A binder for this site on Clostridium autolysin faces a problem of mixed chemistry. A target helix displays oily side chains among charged and amide groups, while nearby strands and loops add aromatic rings and more polar atoms. The binder has to cover the greasy surface without stripping water from polar groups and leaving them unpaired.

Target sequence: MITGWKSINKKWYFFDEEGNKKSGWIQDGTTWYYLDDSGVMKNGLIKDGEASYFTNVNGAIQTGWIKYGENLYYANLNGVVQTGLVNIDGQPYTFSESGQLMNESTLPIKEAFISNLNTNLN

Starting design, a 75-residue minibinder: GPEQPLVYTPNEQEYLASLSDDEFEEVSEELIVVVRANAARAGAAGPRILRRLGEMLKLMAKTRERVIAEKAAAQ

Predicted starting complex, target first:
């Protein structure tokens, strides 16, 4: 009986303790992961209803500053990608409807780097 | 979770190489603070997270040195 994380043909799946392949949001330890309808773990931008989320290359949900491609994003403590005008650590930032940071005069590159590396250790 | 090898994206490698020695030390120390807080909240997973932090710090320094050397050779 297969349980836990399993890589099959370079795709990651999760099986519960009863051997059932899971889909949707799952929590493993201290972080959340997203599995599509086929049970495949997703990386990058996840759209779920009206909310968007990011998971890193290990599939773990990201919070805080996020660098993805050439763009910066911010996710709150629940992982929800922010849009519009948002105050972060006392500074205002404007995010597009897709969550992309639109203010380029000061970029929180260090914060995004640290946040991503911390997530990768989970 | 699915534990994969620690790797750095090209953007992360360029960022590391762009830092002065003092900036690299500061970034490393800030990373350690953030990760220790994470490990403290992680219960039984804490020791594993801290072990992986050690591996990550070594790889950060190695990667930075490599990319700096590659850039110098390309000039």
């Amino acid at each position: 009986m297969i349980t836990g994380w399993k890589s099959i043909n370079k795709k990651w799946y999760f099986f519960d303790e009863e051997g059932n392949k899971k889909s949707g949001w799952i929590q493993d330890g201290t972080t959340w992961y997203y599995l599509d309808d086929s049970g495949v773990m997703k990386n990058g931008l996840i759209k779920d209803g009206e909310a968007s989320y990011f998971t890193n290359v290990n599939g773990a949900i990201q919070t805080g500053w996020i660098k993805y491609g050439e763009n910066l994003y911010y996710a709150n403590l629940n992982g929800v990608v922010q849009t519009g005008l948002v105050n972060i650590d006392g500074q205002p930032y404007t995010f597009s409807e897709s969550g992309q940071l639109m203010n380029e005069s000061t970029l929180p590159i260090k914060e995004a780097f640290i946040s991503n590396l911390n997530t990768n250790l989970n | 979770g699915p534990e994969q090898p620690l790797v750095y994206t090209p953007n992360e490698q360029e960022y590391l190489a762009s830092l002065s020695d003092d900036e690299f030390e500061e970034v490393s120390e800030e990373l350690i603070v953030v990760v220790r807080a994470n490990a403290a909240r992680a219960g039984a997973a804490g020791p594993r997270i801290l072990r992986r932090l050690g591996e990550m710090l070594k790889l950060m320094a190695k990667t930075r040195e490599r990319v700096i050397a590659e850039k110098a050779a390309a000039q």

All structures and binding effects here are computed, not measured. Each round makes one or two replacements in the working design, the best binder so far.

## Round 1: Q4N/L31A

Binder Gln4, in the N-terminal loop, rests on target Asn58, and Leu31, in helix 2, lies against target Ile114 and Leu117. What happens when both shrink?

Result: Computed binding goes up, and both replacements are kept. Asn4 only grazes target Asn58 and Asn120, as Ala31 does Ile114. Elsewhere, binder Tyr8 gains contact with target Phe113, and binder Arg48 and Arg52 form new hydrogen bonds to the target backbone, though a previous Arg52 bond is lost. Less bulk may let the binder settle differently, but neither replacement can take sole credit.

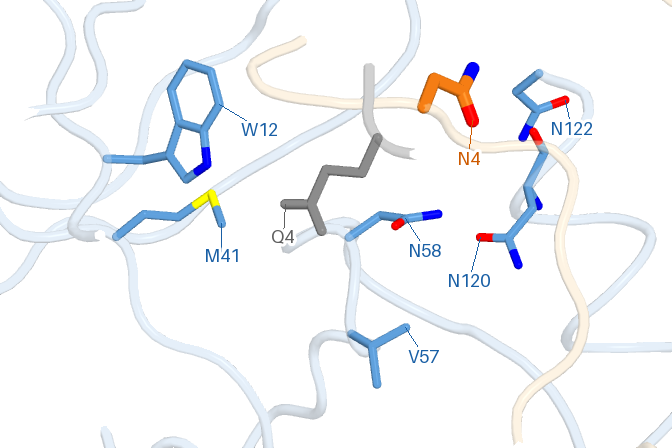
Q4N near target Asn58 and Asn120, with the old side chain gray, the new one orange and target residues blue. Each close-up shows one of several predicted models, with close polar atoms joined by dashes; a bond that most other predictions lack is treated as absent in the text.

## Round 2: E12R/L53Q

Glu12, in binder helix 1, touches target Phe113 and hydrogen-bonds to Asn116. Leu53, in helix 3, meets target Leu121. What comes of reversing one's charge and making the other polar?

Result: The variant scores far below the working design and is dropped. It cannot be placed reliably on the target, so its contacts are unknown. Disrupting the hydrogen bond or putting an amide against leucine could each be responsible.

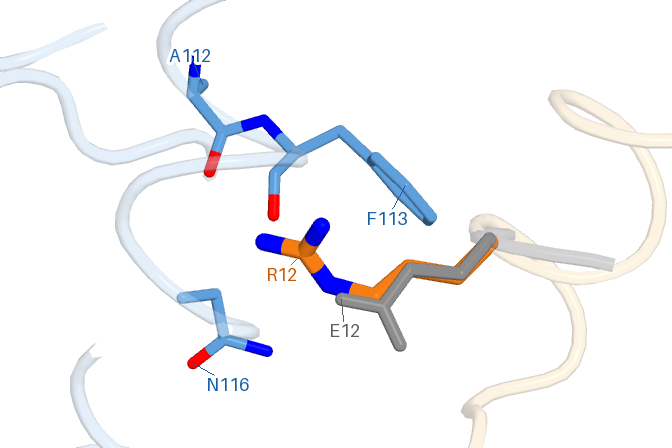
E12R overlaid on the earlier design's pose, beside target Ala112, Phe113 and Asn116.

## Round 3: P5Q/L6I

In the binder's N-terminal loop, Pro5 has no consistent partner and Leu6 just brushes target Leu121. How do glutamine and isoleucine compare?

Result: This design is predicted to bind more tightly, and the pair carries forward. Gln5 lies against target Asn58, while Ile6 contacts target Val57 and hydrogen-bonds through its backbone to Asn58. Together they seem to fasten a loosely engaged stretch to a target loop.

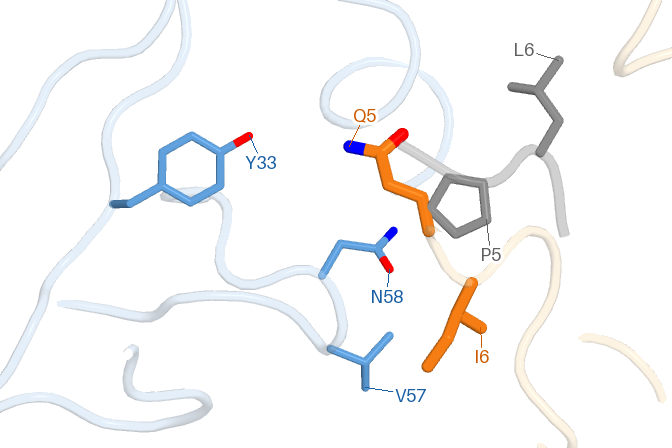
P5Q/L6I with target Tyr33, Val57 and Asn58, the old binder overlaid on the new pose.

## Round 4: N11E

Binder Asn11, in helix 1, makes only glancing contact with target Gly69. What does a negative charge do here?

Result: Computed binding rises, and Glu11 joins the working design. It forms a salt bridge with target Lys67. The longer, acidic side chain reaches an opposite charge, which probably outweighs a hydrogen bond lost between binder Arg52 and the backbone of target Asn122.

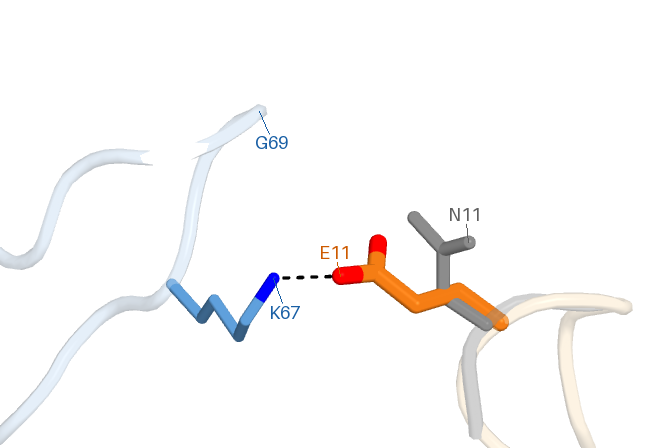
N11E beside target Lys67 and Gly69.

## Round 5: N38K

Asn38, in binder helix 2, hydrogen-bonds to target Asn118 and Asn122. How does a long, positive side chain fare in its place?

Result: The variant is predicted to bind more weakly, so Asn38 stays. Lys38 bonds to the backbone of target Asn118 and Leu121, and the distant contacts of binder Gln5 and Ile6 disappear. A short amide, able to both donate and accept hydrogen bonds, may suit the two asparagines better.

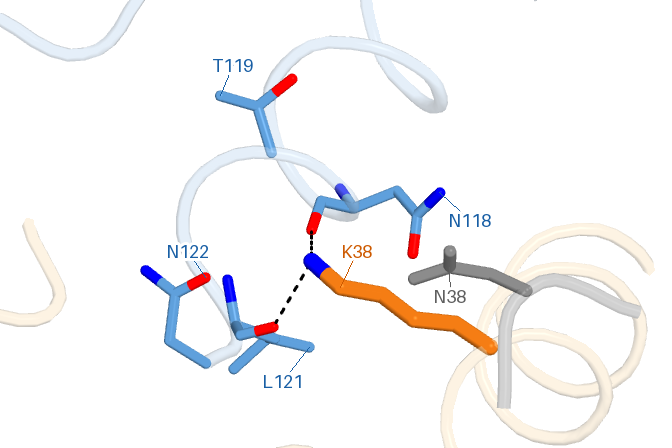
N38K with target Asn118, Leu121 and Asn122.

## Round 6: Q5H/V35M

Binder Gln5 touches target Asn58, and Val35, in helix 2, sits against target Asn118 and Leu121. What follows from a ring at one and a longer chain at the other?

Result: Computed binding goes down, and neither is kept. His5 hardly reaches Asn58, Met35 keeps valine's partners, and binder Tyr8 and Ala31 lose contacts with the target helix. Methionine may wedge the helices apart, although the looser loop contact could matter too.

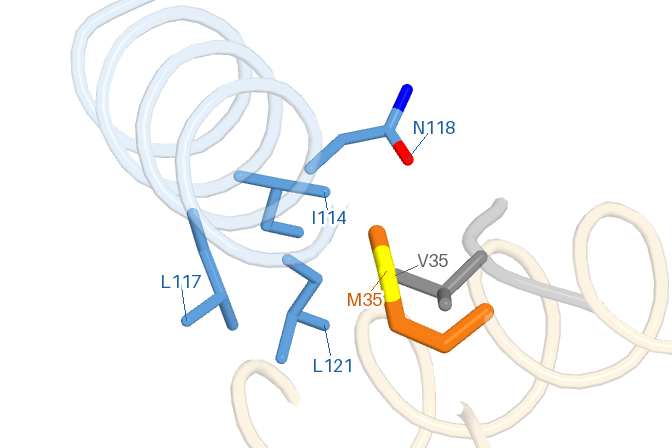
V35M among target Ile114, Leu117, Asn118 and Leu121.

## Round 7: V27L

Val27, in binder helix 2, contacts target Lys110 and Phe113. Does one more carbon matter?

Result: The variant scores above the working design and replaces it. Leu27 retains both partners and also reaches target Ile114, apparently filling spare room and burying more nonpolar surface.

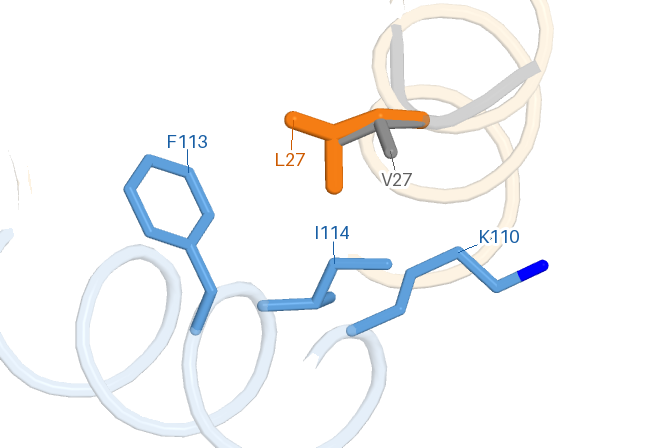
V27L with target Lys110, Phe113 and Ile114.

## Round 8: A31I

One helical turn along, binder Ala31 now rests against target Ile114. What if it also grows?

Result: Predicted binding weakens, and alanine remains. Ile31 touches target Phe113, Ile114 and Leu117, but binder Val35 loses target Asn118 and binder Ile49 loses target Leu121. Bulk here probably props neighboring surfaces apart, a reading that also fits the removal of leucine in round 1.

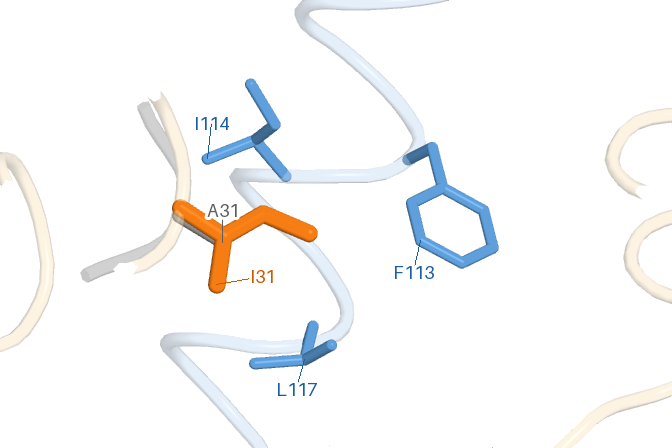
A31I facing target Phe113, Ile114 and Leu117.

## Round 9: E12Q

Binder Glu12 leans on target Phe113 and hydrogen-bonds to Asn116. What is the effect of keeping its shape but removing its charge?

Result: The design scores below its parent, so Glu12 is retained. Gln12 still touches Phe113 but loses the bond to Asn116. The carboxylate is likely the better acceptor, consistent with the arginine variant in round 2.

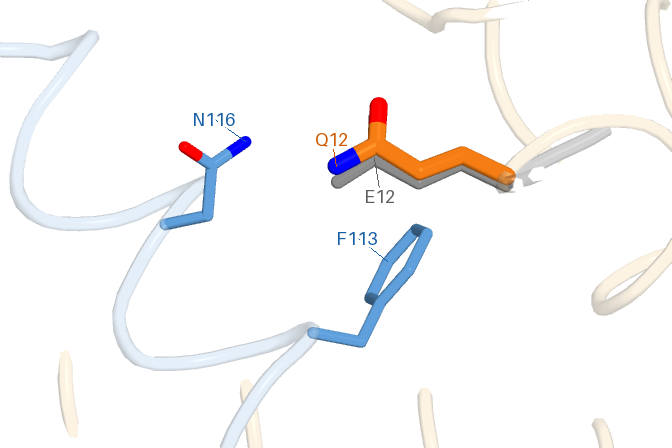
E12Q beside target Phe113 and Asn116.

## Round 10: I6L/V33R

Binder Ile6 engages target Val57 and Asn58, whereas Val33, in helix 2, has no regular target partner. How do leucine and arginine perform?

Result: Computed binding falls, and the pair is set aside. Leu6 moves to target Asn120, and Arg33 finds no lasting contact. Binder Gln5 loses Asn58, and binder Glu30 loses its salt bridge to target Lys110. Release of the loop is a plausible cause, though arginine may contribute.

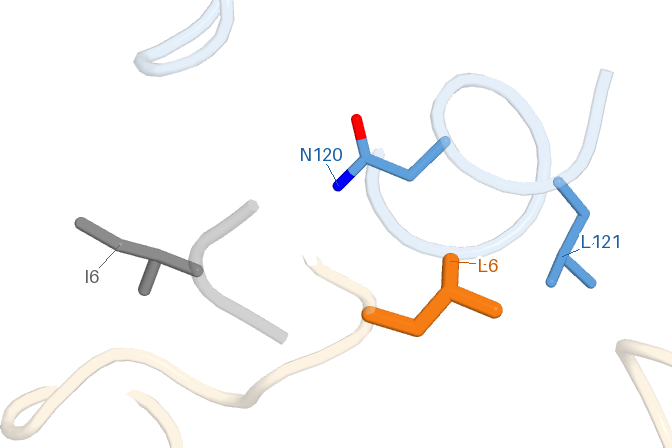
I6L near target Asn120 and Leu121, the old binder overlaid on the new pose.

## Round 11: I6L/Y15Q

Binder Tyr15, in helix 1, covers target Ile109 and Phe113. What happens if it becomes glutamine while Ile6, on target Val57 and Asn58, becomes leucine?

Result: The variant is predicted to bind far more weakly and is discarded. Gln15 merely skims target Lys67, Ile109 and Phe113, and Leu6 has only faint contact with target Asn120 and Leu121. Losing the ring probably adds to any cost at position 6.

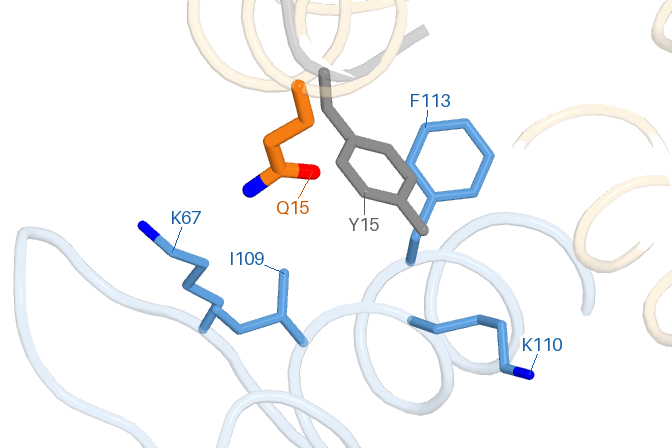
Y15Q with target Lys67, Ile109, Lys110 and Phe113.

## Round 12: Y15V

This time only binder Tyr15 changes. How does a small hydrophobic residue serve against target Ile109 and Phe113?

Result: Computed binding drops sharply, and Tyr15 stays. Val15 touches Ile109 but misses Phe113, while binder Gln5 loses its contact and Glu30 its salt bridge. Hydrophobicity alone seems insufficient, since valine, like glutamine, lacks the ring's broad face.

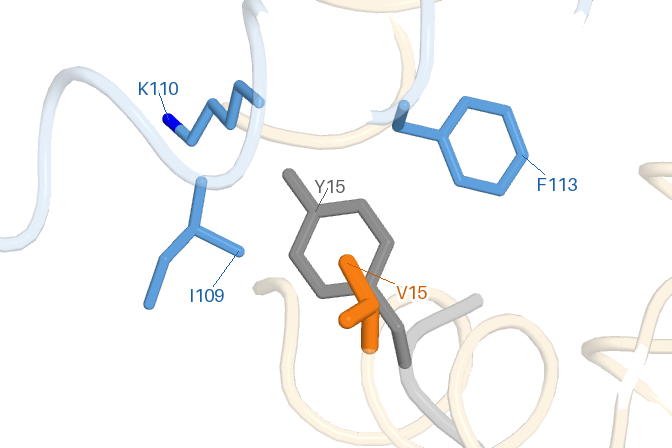
Y15V beside target Ile109, Lys110 and Phe113.

## Round 13: E3Y

Glu3, in the binder's N-terminal loop, lightly touches target Trp12. What does an aromatic ring do beside this tryptophan?

Result: The variant scores below the working design and is not kept. Tyr3 hydrogen-bonds to Trp12 and contacts both it and target Asn58, but binder Ile6 loses its hold on Val57 and Asn58. The large ring appears to win its contacts at a neighbor's expense.

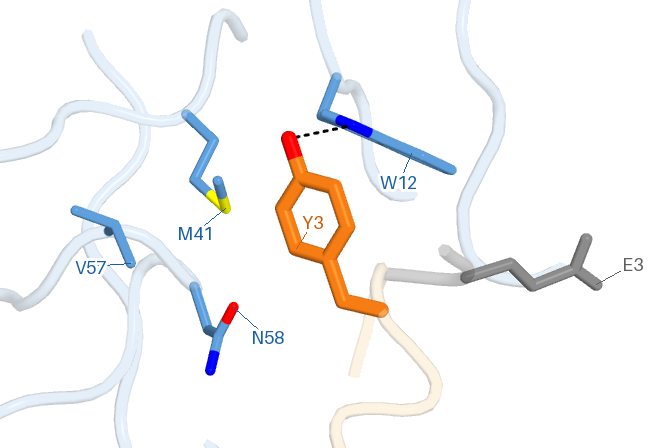
E3Y among target Trp12, Met41, Val57 and Asn58.

## Round 14: E3P

Binder Glu3 still sits at the fringe of target Trp12. How does proline behave there?

Result: Tighter binding is predicted, and Pro3 enters the working design. It settles against Trp12 with no contacts lost elsewhere. Proline often fits well on aromatic faces and restricts the backbone, so it may steady the loop without the disruption seen with tyrosine.

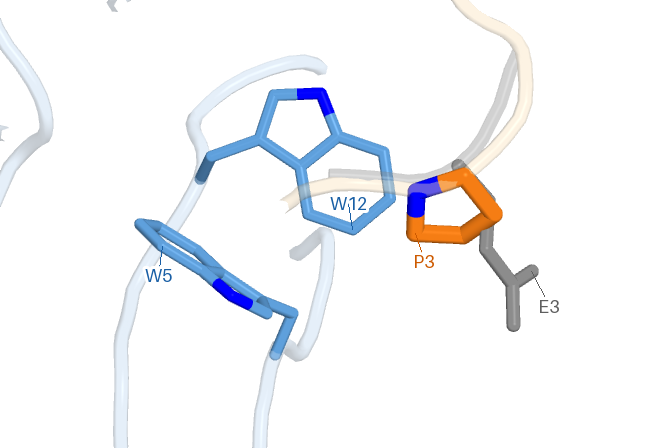
E3P with target Trp5 and Trp12.

## Round 15: V35H

Binder Val35 now contacts target Leu121. What happens with a polar ring at this helix 2 position?

Result: Computed binding falls steeply, and valine is kept. No dependable bound arrangement emerges, so contacts cannot explain the loss. Histidine may be too large and polar here, and a size limit would also fit methionine in round 6.

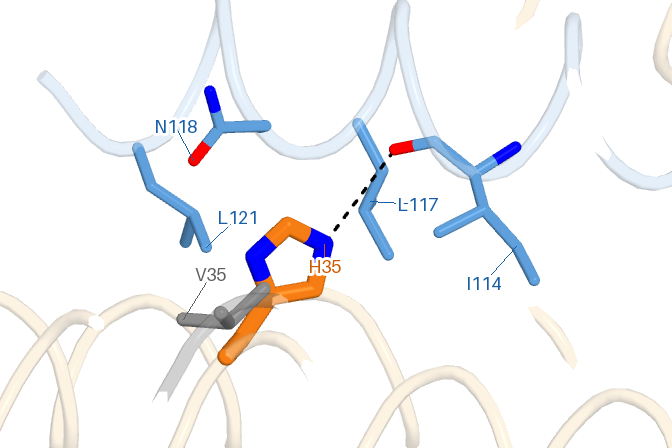
V35H with target Ile114, Leu117, Asn118 and Leu121.

## Round 16: P2Y

Pro2, in the binder's N-terminal loop, nestles among target Trp5, Trp12, Tyr33 and Met41. How does tyrosine compare in this aromatic cluster?

Result: The variant is predicted to bind more weakly, and Pro2 remains. Tyr2 keeps those partners, adds target Asn58, and hydrogen-bonds to Trp12 and, through its backbone, Tyr33. These contacts do not explain the decline; the loss of proline's rigidity might.

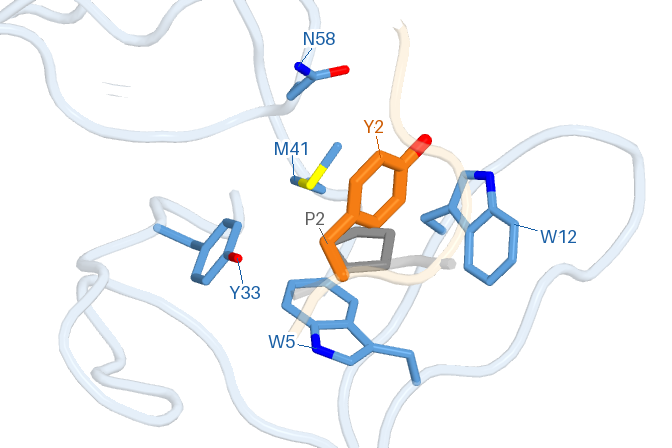
P2Y among target Trp5, Trp12, Tyr33, Met41 and Asn58.

## Round 17: E30F/L53F

Binder Glu30, in helix 2, forms a salt bridge with target Lys110 and touches Ile114, but lies near the like-charged Glu111. Binder Leu53 meets target Leu121. What comes of phenylalanine at both?

Result: The pair scores below the working design and is dropped. Phe30 contacts target Lys110, Glu111 and Ile114, and Phe53 spans target Leu117 and Leu121. The lost salt bridge may outweigh the relieved repulsion, or Phe53 may crowd the interface; this round cannot separate the two.

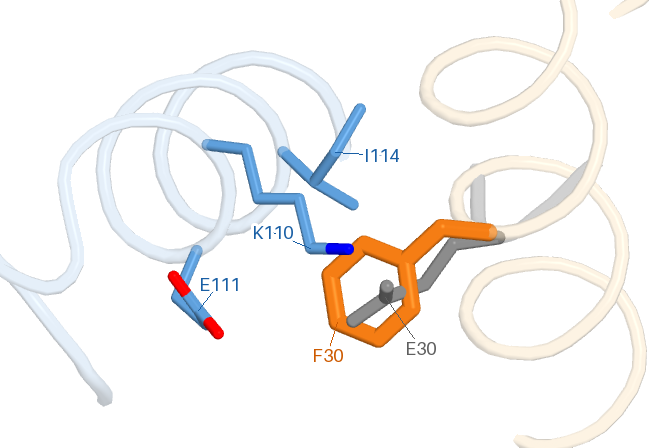
E30F beside target Lys110, Glu111 and Ile114.

## What this target wants

The best design comes from round 14, carries E3P/Q4N/P5Q/L6I/N11E/V27L/L31A, and is predicted to bind far more tightly than the start, with a confidently modelled interface.

Final sequence: GPPNQIVYTPEEQEYLASLSDDEFEELSEEAIVVVRANAARAGAAGPRILRRLGEMLKLMAKTRERVIAEKAAAQ

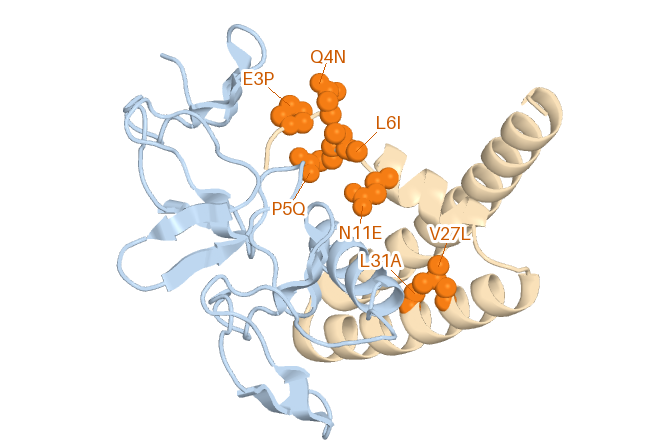
The whole final complex, with the target pale blue, the binder pale orange and side chains that differ from the start as orange spheres.

Along the target helix, the predictions favor a closely fitted nonpolar cover for Ile109, Phe113, Ile114, Leu117 and Leu121. On the binder, that means a broad ring at Tyr15, the reach of Leu27, and compact side chains at Ala31 and Val35. Leu53 also remains, though it is only tested in pairs.

Around this core, they favor matched polar partners: binder Glu11 with target Lys67, Glu12 with target Asn116, Asn38 with target Asn118 and Asn122, and probably Glu30 with target Lys110. In the binder's loop, they favor Pro2 and Pro3 against the target's aromatic cluster and, on evidence from paired replacements, Gln5 and Ile6 along target Val57 and Asn58.

The predictions argue against removing the ring at binder position 15, neutralizing position 12, or adding bulk at 2, 3, 31 or 35. A larger side chain can gain contacts of its own and still lower computed binding, so judge each replacement by what happens across the whole interface.